User: What chemical problem does this site pose for a nanobody?

Expert: The target, a RelE/ParE family toxin from Bacteroidota, presents a strand and neighboring helices where greasy isoleucines lie among charged lysines. A binder has to cover nonpolar surface while accommodating those charges and the strand's polar backbone.

User: Here are the sequences, each numbered sequentially rather than by an antibody scheme.

Target: MHFKIKISSKAIEDIQLASRWYNQQKNELGNHFKISIKNQIEFLSKSPNAFSIKYKNIRCSPVSGFPFLIHYKLIKNKATIQILAIFHTSRNPSIWKKRSESK

Starting nanobody: EVQLVESGGGLVQAGDSLRLSCTASGRTSGIYNMAWFRQAPGKEREFVSVILRILGITDYADSVRGRFSISADSAKNTVYLQMNSLKPEDTAVYYCAVPGDVDDPLPRDPSSYDHWGQGTQVTVSS

What are your answers based on?

Expert: Every structure and outcome here is computed, and none is backed by experiment. Each mutant is compared with the parent sequence, meaning the best nanobody up to that point.

User: In the binder's CDR3, Asp103 rests on target Lys6 and makes a backbone hydrogen bond with Ile7, while Pro105 lies against target Ile5, Lys6 and Ile7. After Asp103 to Thr and Pro105 to Tyr, does it bind more or less avidly?

Expert: Less avidly, the prediction suggests. Thr103 only grazes target Ser8 and Lys103, and Tyr105 only grazes Lys6 and Ile7. The loop seems to lose its hold on the strand, though neither substitution can be singled out.

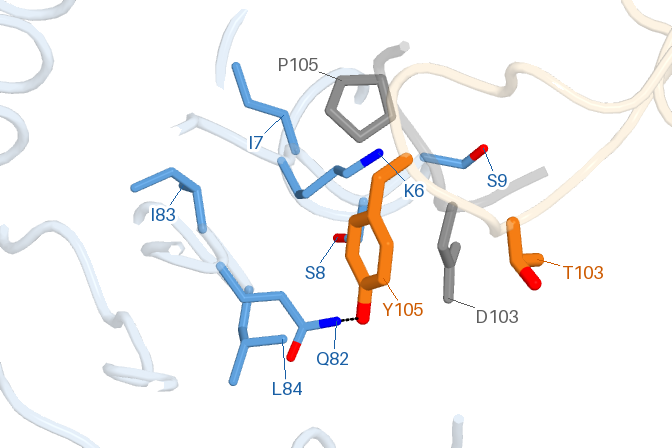
Asp103 to Thr and Pro105 to Tyr near target Lys6, Ile7 and Ser8, with old side chains gray, new ones orange and target residues blue. Only one of the repeated predictions is pictured each time, with dashes for its possible hydrogen bonds; the text goes by what most predictions agree on, which may be fewer bonds.

User: Binder Asp104 just brushes target Lys6. If we introduce Asp104 to Leu, should we expect improvement?

Expert: Yes, improvement is expected, and this becomes the parent sequence. The pose shifts, and Leu104 packs against target Ile5 and forms a backbone hydrogen bond with it. Binder Val102 gains a backbone bond with target Ile7 and packs against Ile7 and Ile12, while Pro105 leaves Ile7. A nonpolar side chain probably helps the loop settle along this isoleucine-rich strand.

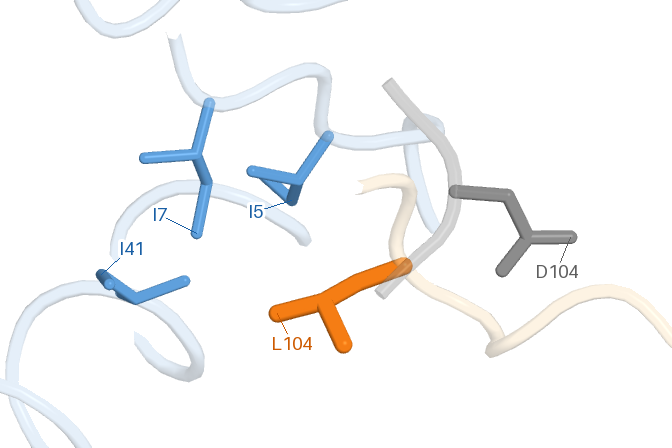
Asp104 to Leu with target Ile5, Ile7 and Ile41, the old binder overlaid on the new pose.

User: In CDR2, Ile57 leans on target Lys38. Does Ile57 to Tyr give the target a stronger partner?

Expert: Yes, a stronger predicted partner, so Tyr57 is carried forward. It keeps the Lys38 contact and adds a hydrogen bond to target Glu42. Tyrosine plausibly suits both, offering a ring for the lysine's hydrocarbon stem and a hydroxyl for the carboxylate.

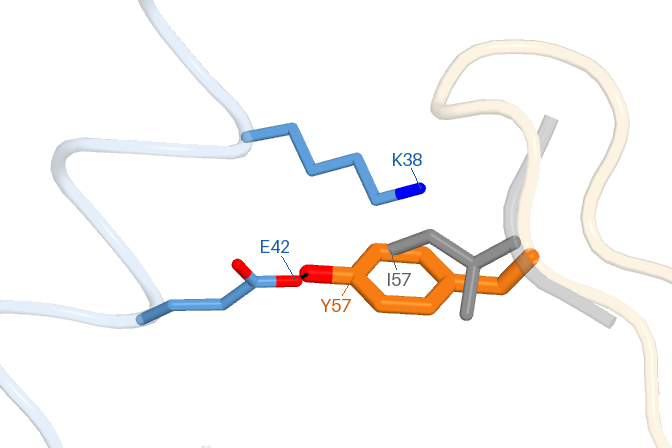
Ile57 to Tyr beside target Lys38 and Glu42.

User: Tyr57 holds those contacts, and binder Val102 packs and backbone-bonds with target Ile7. How does Tyr57 to Ile with Val102 to Thr look for binding?

Expert: Very poor: predicted binding deteriorates sharply. No reliable pose emerges, so there are no new contacts to read. Giving up the tyrosine probably contributes, but Ile57 worked in earlier designs, so the threonine or the combination may matter too.

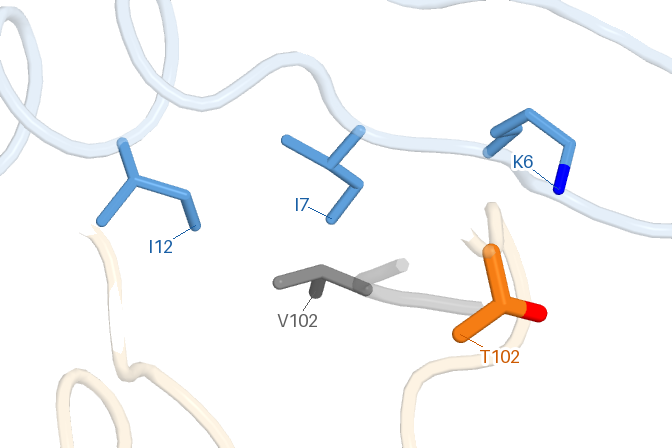
Val102 to Thr near target Lys6, Ile7 and Ile12, overlaid on the parent's pose.

User: Tyr32 in CDR1 touches target Ser9, Ile12 and Gln16 and hydrogen-bonds to Glu13. Leu55 in CDR2 sits against target Ile37. What do Tyr32 to Ala and Leu55 to Asn do to the strength of the complex?

Expert: They weaken it greatly in the model, which cannot place the binder with confidence. One removes a ring and the other puts an amide where nonpolar side chains met. Either could be responsible.

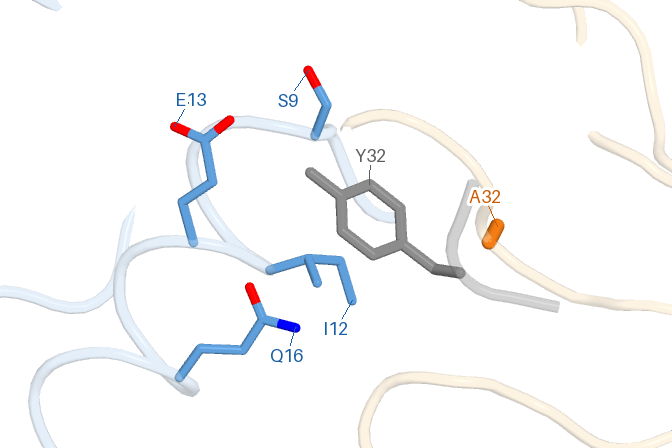
Tyr32 to Ala near target Ser9, Ile12, Glu13 and Gln16, overlaid on the parent's pose.

User: Binder Asp101 forms a salt bridge with target Lys6. What does Asp101 to Tyr do to affinity?

Expert: It reduces predicted affinity. Tyr101 lies against Lys6 without any charge pairing. This particular ring may be too bulky, or may simply offer too little in exchange.

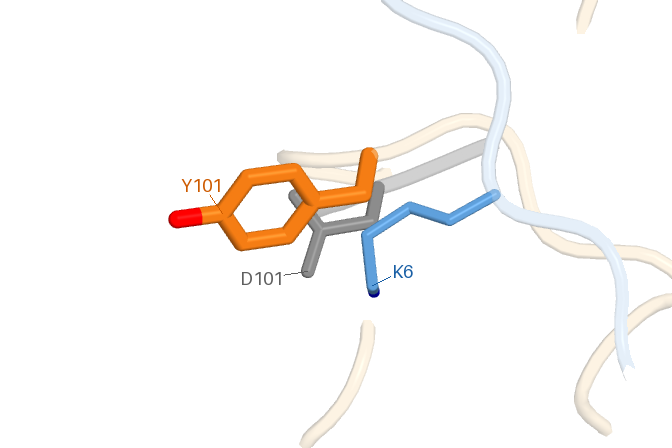
Asp101 to Tyr beside target Lys6.

User: Binder Asp101 and Asp103 both make salt bridges with target Lys6. After Asp101 to His and Asp103 to Glu, is binding more or less avid?

Expert: More avid, by prediction, and both substitutions join the parent sequence. His101 packs against Lys6, Glu103 pairs with target Lys4, and binder Ile54 loses contact with target Ile12. Engaging two lysines may be better than crowding two acids around one, though the credit cannot be divided. A salt bridge to Lys6 is evidently dispensable.

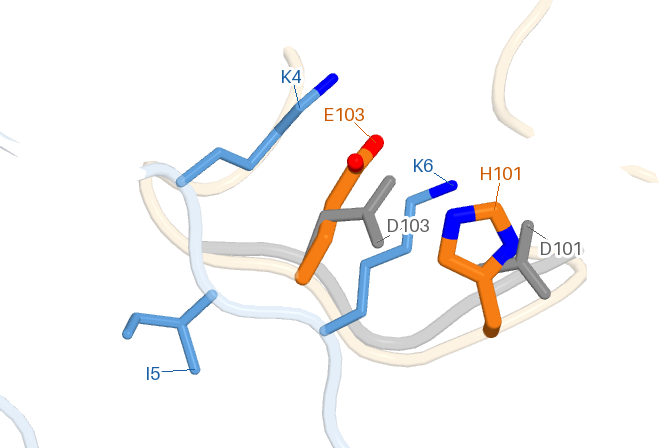
Asp101 to His and Asp103 to Glu along target Lys4, Ile5 and Lys6.

User: Binder Tyr57 still contacts target Lys38 and Glu42. Should we expect Tyr57 to Asn to improve things?

Expert: No, expect a decline. Asn57 hardly reaches Lys38 and makes no bond to Glu42. Target Ile12 also trades contact with binder Val102 for Ile54. Asparagine can hydrogen-bond, but it probably lacks the length and flat surface needed here.

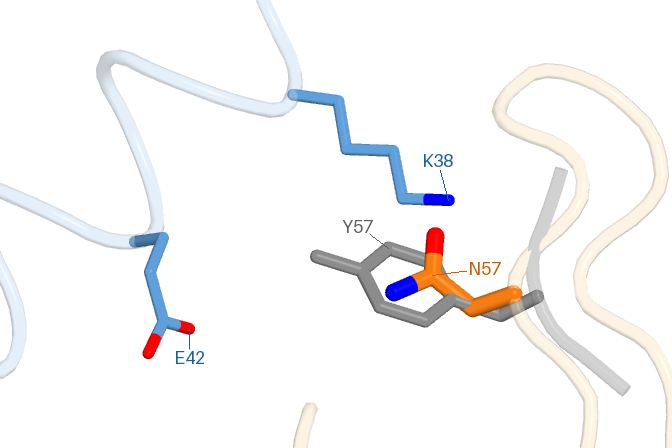
Tyr57 to Asn beside target Lys38 and Glu42.

User: Ile54 in CDR2 nestles against target Ile15, Gln16 and Lys34. Does Ile54 to Lys make a stronger partner?

Expert: No, a far weaker one in the model. The pose shifts, and Lys54 contacts target Ile12 and Gln16, with a backbone hydrogen bond to Gln16. Binder Tyr32 gains target Ser9, Leu55 moves from Ile37 to Ile12 and Ile15, and Tyr57 loses its bond to Glu42. A positive charge near target Ile15 and Lys34 may push the loop out of place.

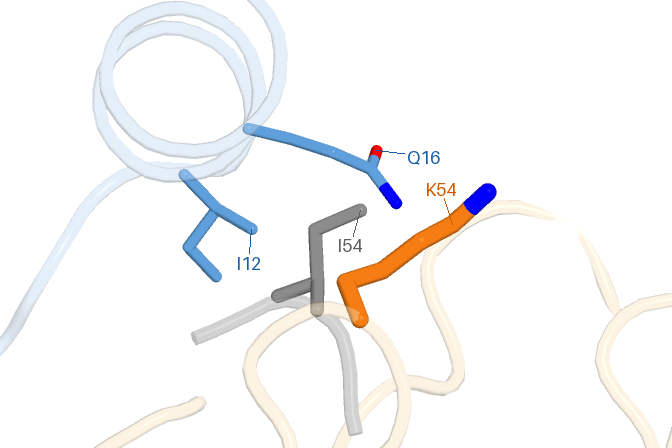
Ile54 to Lys with target Ile12 and Gln16, the old binder overlaid on the new pose.

User: Binder Val102 touches target Ile7 and Ile12 and backbone-bonds with Ile7, while Glu103 pairs with target Lys4. How does Val102 to Thr with Glu103 to Asp look?

Expert: Very poor, with much worse predicted binding and no dependable pose. The shorter acid might miss Lys4 while threonine loosens the nonpolar packing. That is conjecture, especially since earlier parents carried Asp103.

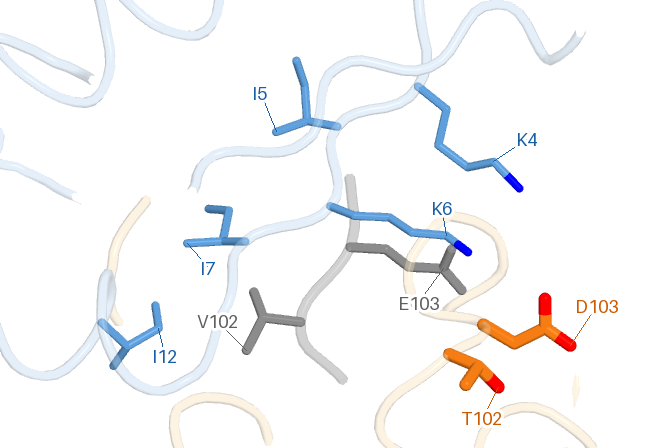
Val102 to Thr and Glu103 to Asp near target Lys4, Lys6, Ile7 and Ile12, overlaid on the parent's pose.

User: Back at binder Ile54, against target Ile15, Gln16 and Lys34, what does Ile54 to Ala do to the complex?

Expert: It weakens the modelled complex, though less than lysine does. Ala54 touches target Ile12 and Gln16 but misses Ile15 and Lys34, while binder Leu55 picks up Ile15. A methyl group is probably too small to fill the space.

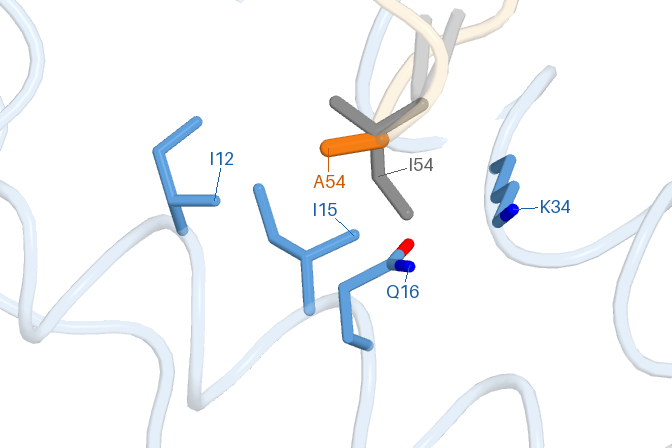
Ile54 to Ala among target Ile12, Ile15, Gln16 and Lys34.

User: What does Val102 to Thr alone do to affinity, given the valine's contacts with target Ile7 and Ile12?

Expert: It leaves predicted affinity about the same, and the parent keeps valine. Thr102 loses Ile12 but retains the packing and backbone bond with Ile7, probably because it shares valine's branched shape. The two double mutants containing it therefore seem to suffer from the other substitution or from the combination.

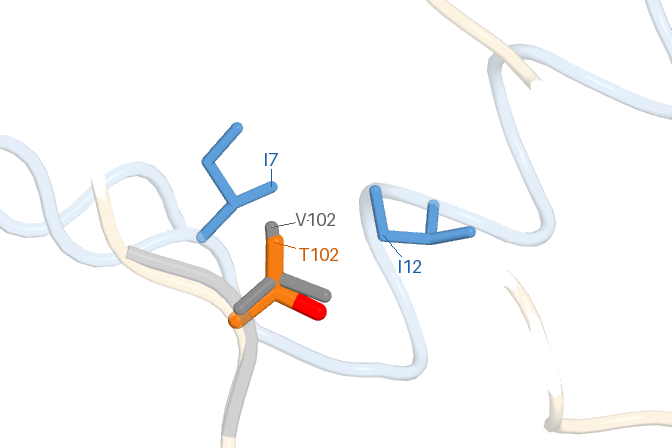
Val102 to Thr beside target Ile7 and Ile12.

User: With binder Ile54 packed against target Ile15, Gln16 and Lys34, is binding more or less avid after Ile54 to Trp?

Expert: Far less avid, the calculation suggests, and it finds no convincing pose. Tryptophan is largely nonpolar, but its rigid double ring is probably too big for this spot.

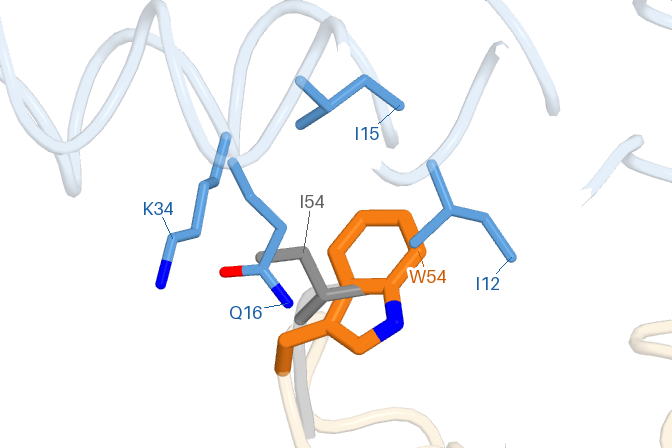
Ile54 to Trp among target Ile12, Ile15, Gln16 and Lys34.

User: Starting from those same isoleucine contacts, should we expect Ile54 to Tyr to improve the binder?

Expert: No, expect a steep decline. Tyr54 touches and hydrogen-bonds to target Gln16 but loses Ile15 and Lys34. The new bond apparently cannot replace the fit of a compact aliphatic side chain.

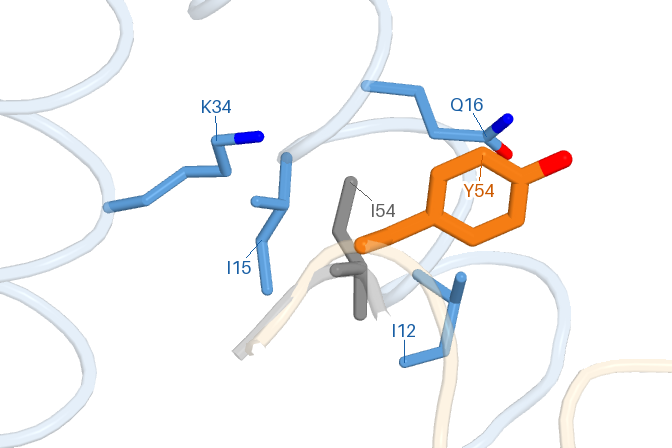
Ile54 to Tyr among target Ile12, Ile15, Gln16 and Lys34.

User: Binder Tyr32 now only skims target Gln16, and Glu103 pairs with target Lys4. Do Tyr32 to Phe and Glu103 to Val give a stronger partner?

Expert: No, a roughly equivalent one by prediction, so the parent stays. Phe32 packs against Gln16 and Val103 against Lys4. Neither the hydroxyl nor the salt bridge looks essential, although a gain at one position could hide a loss at the other.

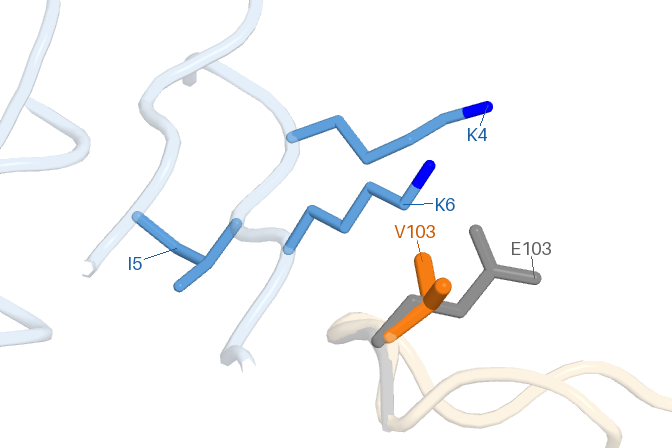
Glu103 to Val beside target Lys4, Ile5 and Lys6.

User: Binder Leu55 rests on target Ile37. How does Leu55 to Gln look for binding?

Expert: Very poor: predicted binding falls steeply, and no pose can be trusted. An amide probably suits this nonpolar patch badly. Asn55 could likewise account for the earlier loss alongside Ala32.

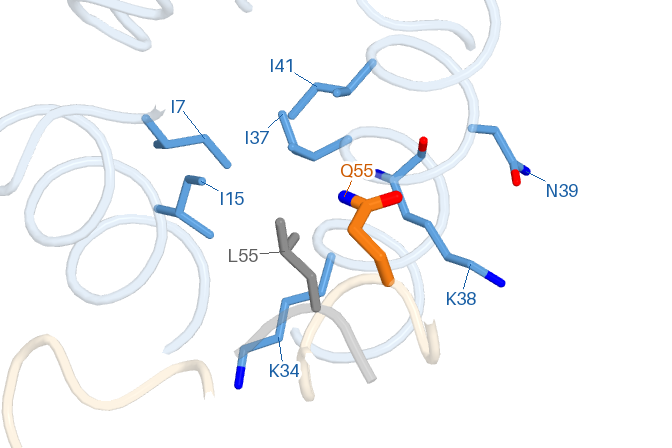
Leu55 to Gln near target Ile15, Lys34, Ile37 and Lys38, overlaid on the parent's pose.

User: Which design comes out best overall?

Expert: The one carrying Ile57 to Tyr, Asp101 to His, Asp103 to Glu and Asp104 to Leu. It is predicted to bind far better than the start, with a confidently modelled interface.

Final nanobody: EVQLVESGGGLVQAGDSLRLSCTASGRTSGIYNMAWFRQAPGKEREFVSVILRILGYTDYADSVRGRFSISADSAKNTVYLQMNSLKPEDTAVYYCAVPGHVELPLPRDPSSYDHWGQGTQVTVSS

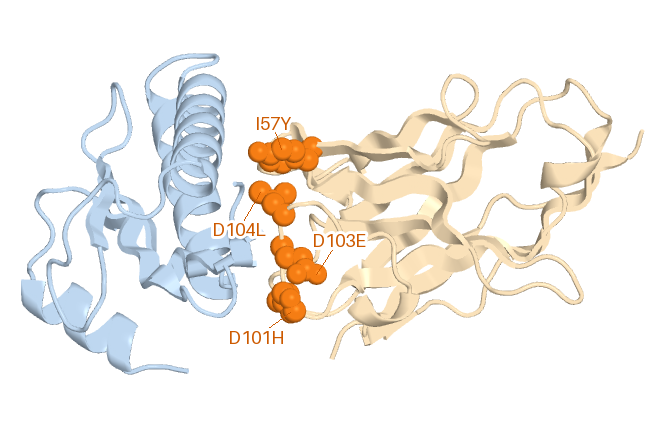
The whole final complex, with the target pale blue, the binder pale orange and side chains that differ from the start as orange spheres.

User: What does this target want from a binder?

Expert: Along the target's strand, the predictions favor backbone hydrogen bonds from CDR3, with Leu104 against target Ile5 and a branched Val102, or threonine, against Ile7. They favor His101 and Glu103 together, meeting target Lys6 and Lys4, although the charge at 103 looks negotiable.

On the helices, they favor medium-sized aliphatic side chains in CDR2: Ile54 against target Ile15, Gln16 and Lys34, and Leu55 against Ile37. Tyr57 supplies the ring and reach to span target Lys38 and Glu42.

They argue against lysine, alanine or large rings at binder position 54, amides at 55, asparagine at 57 and tyrosine at 101. Above all, avoid trading the close nonpolar fit at 54 and 55 for a polar contact.